# Side-chain replacements in a minibinder against ribonuclease P protein component

The target is the ribonuclease P protein component from Eubacteriales.

Target sequence: MERLKKNYQYQYVYKNGVSASDKYFTVIAAKSGGGPRFGFSVSKKYGKAVARNRLRRRLKECCRLLSPCIRAGFAFVVIPHAPAEDFSEIKKSLTALFKRHKAWIGEECES

Starting minibinder: QSLYERIREIARKVVEENRGEIEKRTLGEWARMIRRELKKAGIEGVPDEVLFELIIEFAPPITLASQ

Predicted complex (target, then binder):
Amino acid sequence: MERLKKNYQYQYVYKNGVSASDKYFTVIAAKSGGGPRFGFSVSKKYGKAVARNRLRRRLKECCRLLSPCIRAGFAFVVIPHAPAEDFSEIKKSLTALFKRHKAWIGEECES
Amino acid sequence: QSLYERIREIARKVVEENRGEIEKRTLGEWARMIRRELKKAGIEGVPDEVLFELIIEFAPPITLASQ
């Protein structure tokens, strides 16, 4: 799984990306060569550092699992805005958001 | 009411009044829309990064984010 690493990569996705949101997350998606690539932005408002790092790890793992099902040519920033502790709910929510960005390839990810 | 709070309220209003377009426009496009309203209120020079943070704050519908 490819990651966004530097601030200018995040700013590119913000400026050129479109947002979709649900109960738990906002996902911003921009067209970008290669990928898919993923960034994670967990606000200090979410909680203390331990809680933010735990959420980051869960989001990374979920996106790693979903990455084979996600179309190349996109860069994403995943932004939590409400508590989400159940991995099944995180996966369901992010899958739906990737579909809303028309970035989901579904059955083809199994090939 | 601070300058930041005035900027924030203008951004909130632009996003909520145009909610149907939230998935159709880039954050860069939203920032330009907000800047036009800021200029009408006599406010200029707000960095894109500040506007992106505000757009991200208001992108979730109020019923999803605050309830």

All structures here, and all effects on binding, are computed rather than measured.

## F52L

Think of F52L as a large downgrade to predicted binding. In the starting design, our reference until a mutant improves on it, F52 in the binder's third helix rests against target Y14 and K15. Leucine only grazes Y14. Binder L27 gains a contact with target V18, but binder T26 loses its hydrogen bond to the target K15 backbone.

The broad aromatic ring probably covers this surface in a way the smaller leucine cannot, and may also steady the neighboring hydrogen bond. F52 stays.

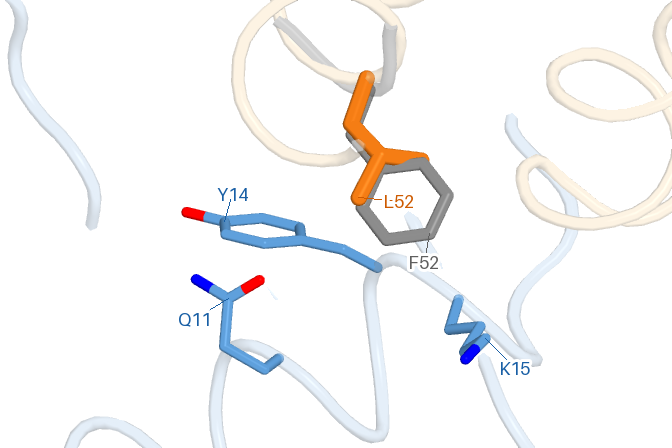
F52L, with the old side chain in gray, the new one in orange, and target Q11, Y14 and K15 in blue. These views use one predicted model apiece and draw its polar contacts as dashes; only those that persist from model to model count as bonds in the text.

## I22F

With I22F, predicted binding deteriorates sharply relative to the reference. I22, in the binder's first helix, only brushes target V18 and S19, yet the phenylalanine mutant cannot be placed reliably on the target. A bulky ring may not fit beside the binder's contact loop, though without a dependable structure this is conjecture. I22 is kept.

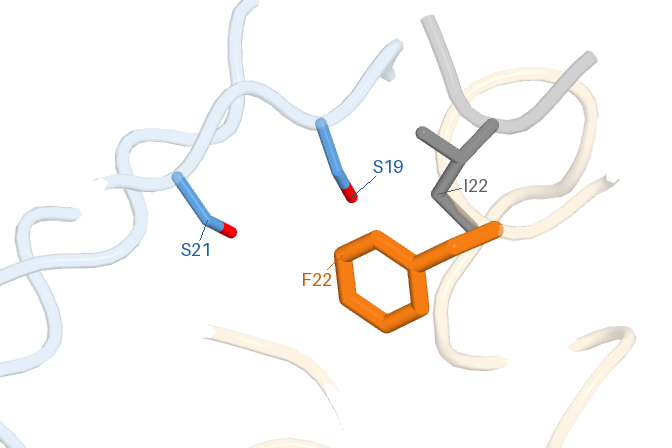
I22F beside target S19 and S21.

## L64I

Against the reference, L64I is predicted to leave binding about the same. L64, in the binder's third helix, lies against target loop residues D22 and K23, whereas isoleucine makes no lasting target contact. That this costs so little suggests the leucine's packing contributes only modestly. The replacement is not carried forward.

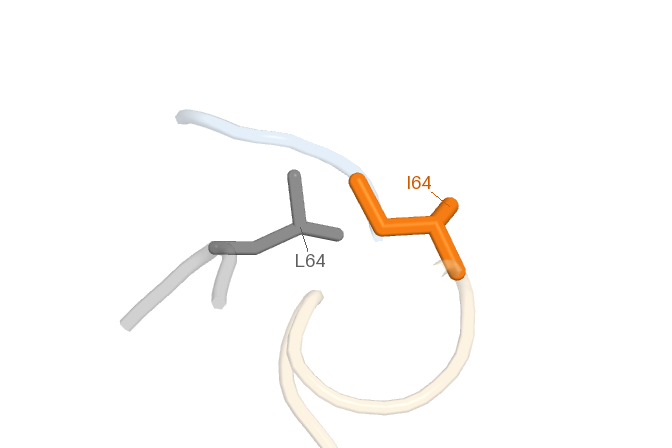
L64I, with the old binder laid onto the new pose and no target residue close enough to draw.

## E23R

Upon E23R, the complex is expected to form far less readily. Binder loop residue E23 sits against target A20 and makes a salt bridge with target R100. With arginine there, no trustworthy bound arrangement emerges. The likely cause is charge reversal, which removes an attraction and brings two positive side chains together. The reference keeps E23.

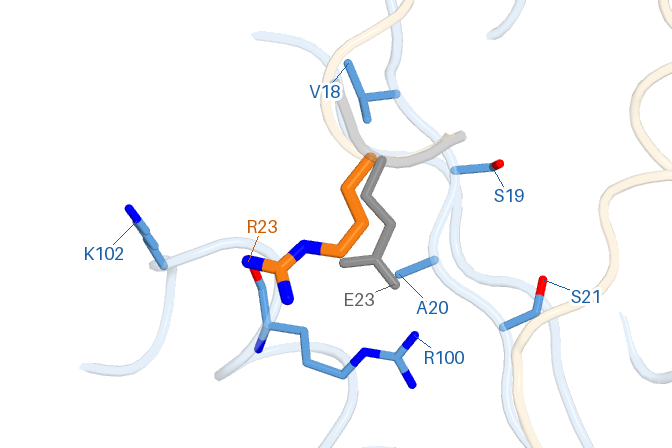
The E23R mutant laid onto the earlier design's pose, with target V18, S19, A20, S21, R100 and K102.

## P61A

When P61A is modeled, the complex is stabilized. Neither proline nor alanine holds a steady target contact at this position in the binder's third helix, so contacts do not explain the gain. Proline lacks the backbone amide hydrogen used in helical hydrogen bonds, while alanine strongly favors helices, so the benefit may come from a better-formed helix. This mutant becomes the reference.

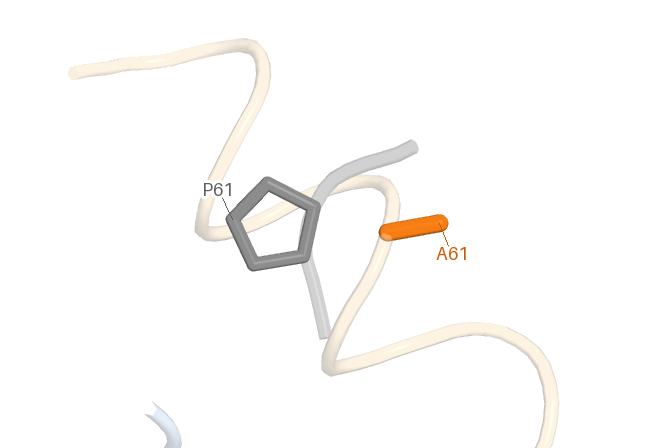
P61A, with no target residue near enough to show.

## L27V

Given L27V, predicted binding drops. L27, in the binder's second helix, packs against target Y14 and shares a backbone-to-backbone hydrogen bond with target G17. Valine preserves both, but binder P60 loses its packing against target S21.

Valine is shorter and branches closer to the backbone, so it may seat the binder differently even while touching the same partners. L27 is retained.

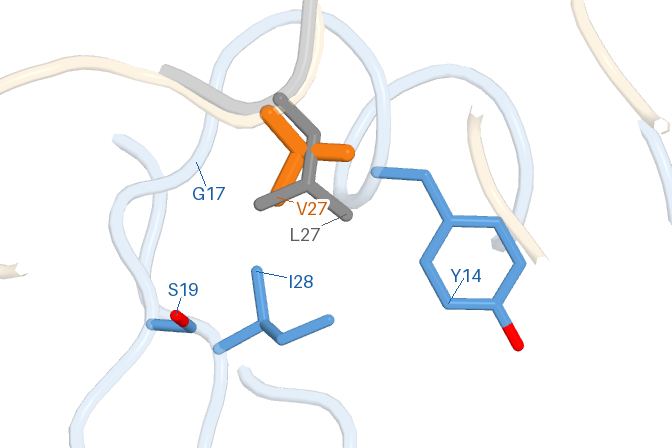
L27V among target Y14, G17, S19 and I28.

## L64M

For L64M, computed binding is weaker than that of the reference. Where the binder's leucine lies against target D22 and K23, methionine only skims them. Lost packing alone is a poor explanation, since isoleucine gives up these contacts with little effect. The greater flexibility of unbranched methionine might matter, but the contacts leave the cause open. The mutant is set aside.

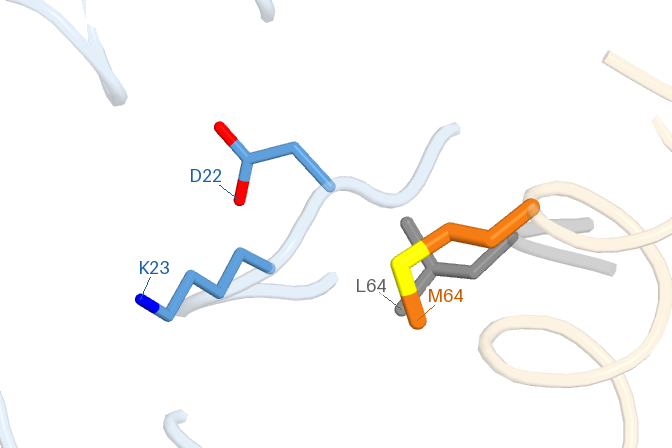
L64M next to target D22 and K23.

## P60A

Against the reference, P60A is predicted to make a better binder. P60, in the binder's third helix, rests on target S21 and H81, while alanine only lightly touches target S21, T26 and H81. Packing also disappears between binder E49 and target Q11, and between binder L64 and target K23.

These thinner contacts do not account for the improvement. As at position 61, removing a proline may let the helix take a more favorable shape. The reference now carries both P60A and P61A.

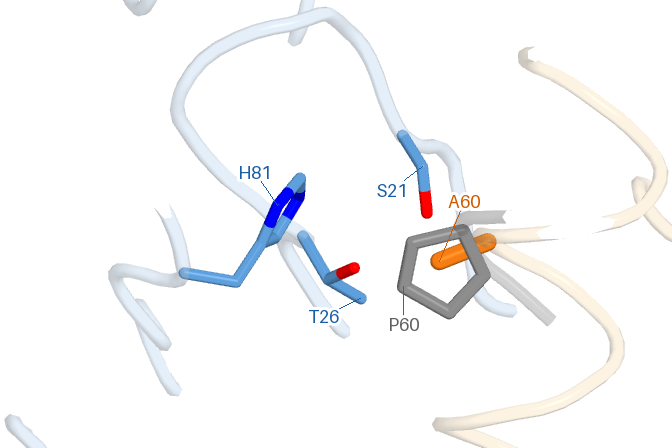
P60A with target S21, T26 and H81.

## L64V

Upon L64V, the complex is predicted to form about as readily as before. Valine, like leucine, packs against target D22, and binder Q67 gains a hydrogen bond to the target S21 backbone. The added bond brings no clear benefit, perhaps because pinning down a mobile chain end has its own cost. The reference keeps L64.

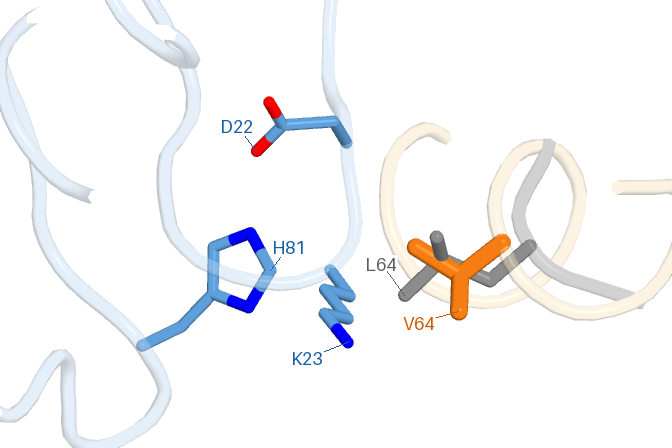
L64V alongside target D22, K23 and H81.

## E9D

When E9D is modeled, the stability of the complex is essentially unaffected. This replacement in the binder's first helix shortens the side chain while keeping its negative charge. Neither version has a persistent target contact, which fits the neutral result. E9 remains.

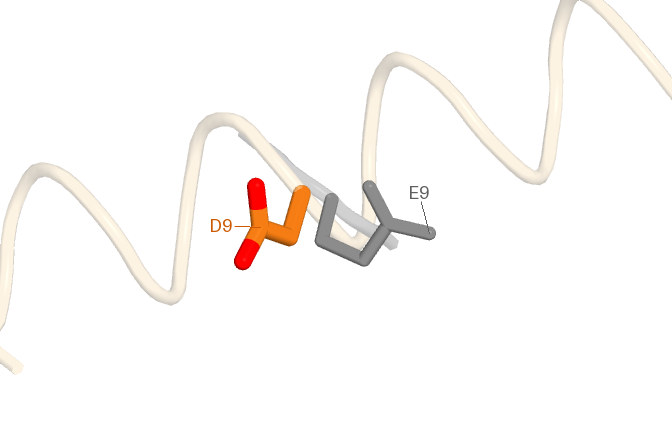
E9D, with no target residue within drawing range.

## E17A

Predicted binding stays about level given E17A. Alanine removes a charge and most of the side chain from this position in the binder's first helix, and neither residue steadily engages the target. Adding a helix-favoring residue is apparently not enough in itself to help. The reference is unchanged.

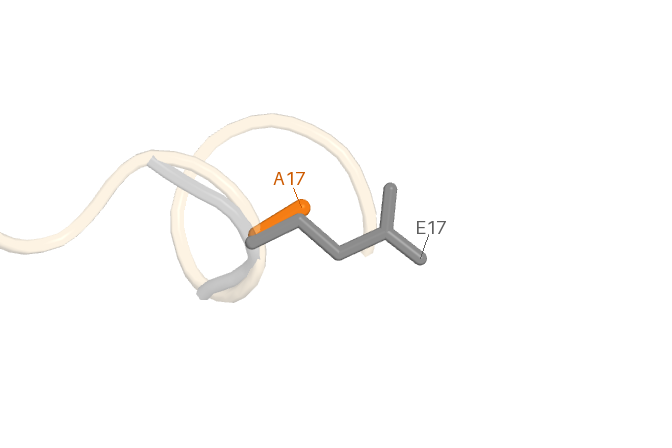
E17A, with no target residue close enough to appear.

## E49M

Think of E49M as a neutral replacement for predicted binding. In the reference, E49 in the binder's third helix just reaches target Q11. Methionine instead settles against target Y14, but binder T26 loses its hydrogen bond to the target K15 backbone. The new nonpolar contact and the lost bond may offset each other, a reminder to inspect the whole interface after a local change. E49 is kept.

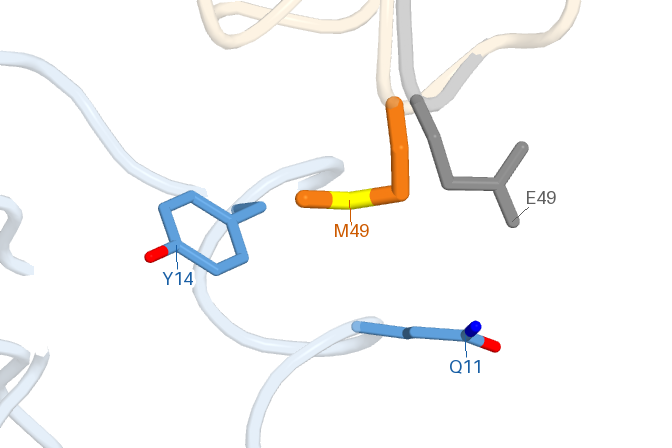
E49M near target Q11 and Y14.

## R12E

With R12E, computed binding remains much like that of the reference. The charge flips from positive to negative in the binder's first helix, but neither side chain maintains contact with the target. The contrast with E23R suggests that charge matters most where it has a partner across the interface. R12E is not adopted.

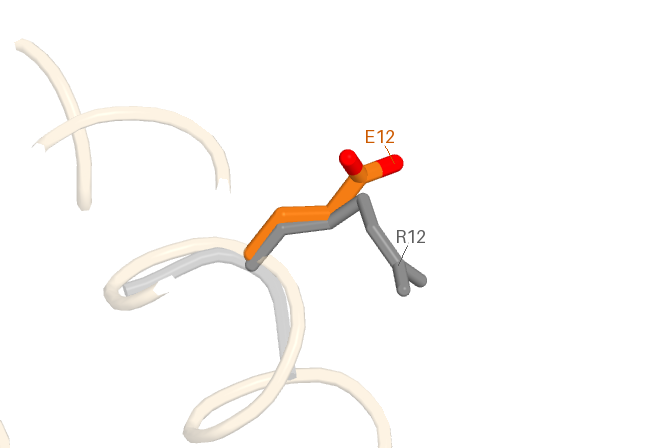
R12E, with no target residue near enough to draw.

## K13R

Against the reference, K13R is predicted to give an equally good binder. Lysine and arginine are both long and positively charged, and neither finds a steady target partner from this site in the binder's first helix. The target presumably meets much the same surface. K13 stays.

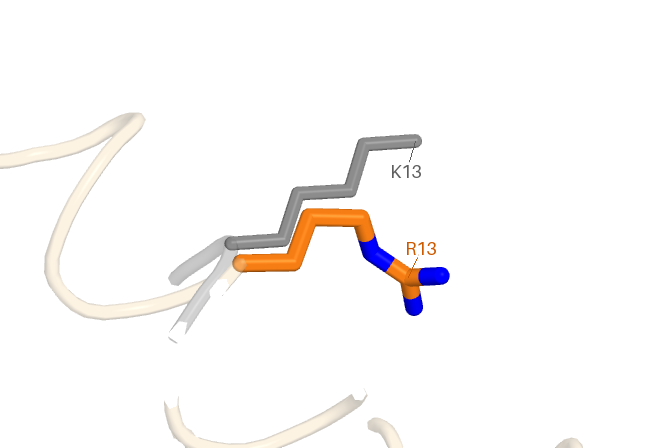
K13R, with no target residue close enough to include.

## R25P

Upon R25P, the complex is expected to form much less readily. Arginine and proline both make only glancing contact with target G17 and V18 from the binder's loop, and binder L64 even regains its packing against target K23. The contacts therefore do not explain the loss.

Position 25 lies between binder E23 and T26, which both engage the target. Proline restricts backbone angles and removes an amide hydrogen, so it may disfavor the loop shape they need. The mutant is dropped.

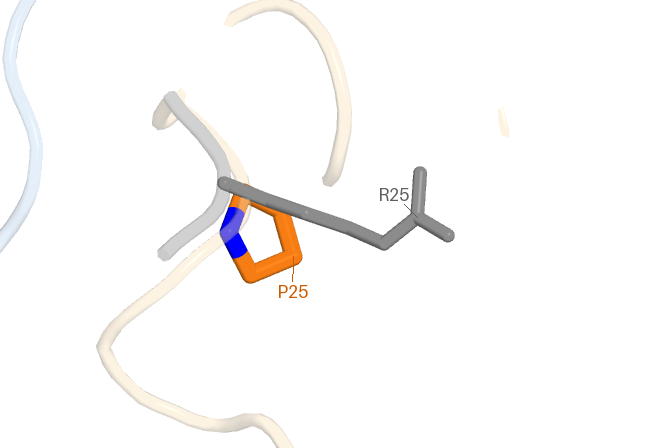
R25P, with no target residue within drawing distance.

## R25Q

When R25Q is modeled, the complex is about as stable as the reference. Glutamine brushes target G17 and V18 just as the binder's arginine does. The positive charge thus appears dispensable, which supports the inference that proline's penalty comes from its effect on the backbone. The reference retains R25.

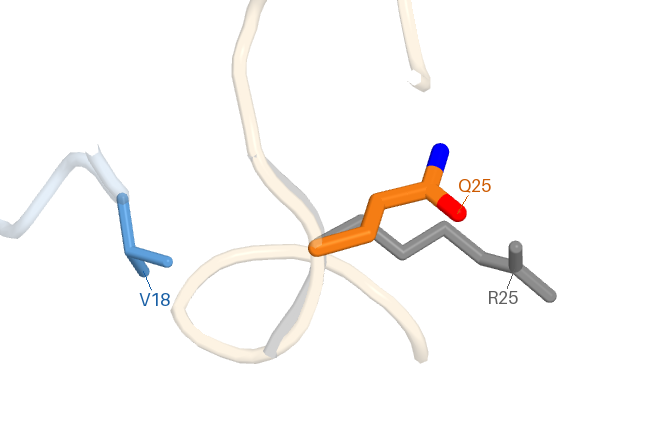
R25Q beside target V18.

## P60A and P61A together

The best design overall carries P60A and P61A. It is predicted to bind far better than the starting design, and its interface is modeled with confidence.

Final minibinder: QSLYERIREIARKVVEENRGEIEKRTLGEWARMIRRELKKAGIEGVPDEVLFELIIEFAAAITLASQ

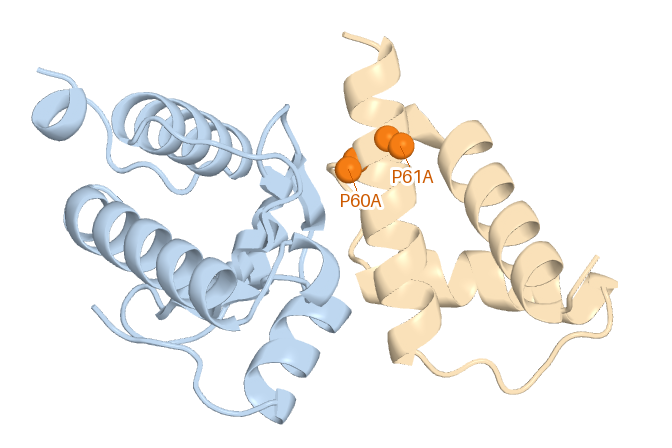
The whole final complex, with the target in pale blue, the binder in pale orange, and the P60A and P61A side chains as orange spheres.

## What this target wants from a binder

The predictions favor a binder that hydrogen bonds to the target's backbone: binder T26 and G28 to target K15, and binder L27 to target G17. Nearby, they favor an acidic residue at binder position 23, where glutamate rests on target A20 and pairs with target R100.

Large hydrophobic side chains supply the packing around target Y14. Binder L27, F52 and I56 all meet this ring. L27 also reaches target I28, F52 reaches target K15, and I56 reaches target I28 and I79. The smaller replacements tried at 27 and 52 weaken predicted binding, while the roles of binder T26, G28 and I56 rest on modeled contacts alone.

At binder positions 60 and 61, alanine is favored over proline, probably for the sake of the helix. Position 64 tolerates branched aliphatic side chains better than methionine, and the replacements tried at 9, 12, 13, 17 and 49 make little difference. Around the binder's contact loop, the predictions favor avoiding a bulky ring at 22, a positive charge at 23 and proline at 25, where either arginine or glutamine serves.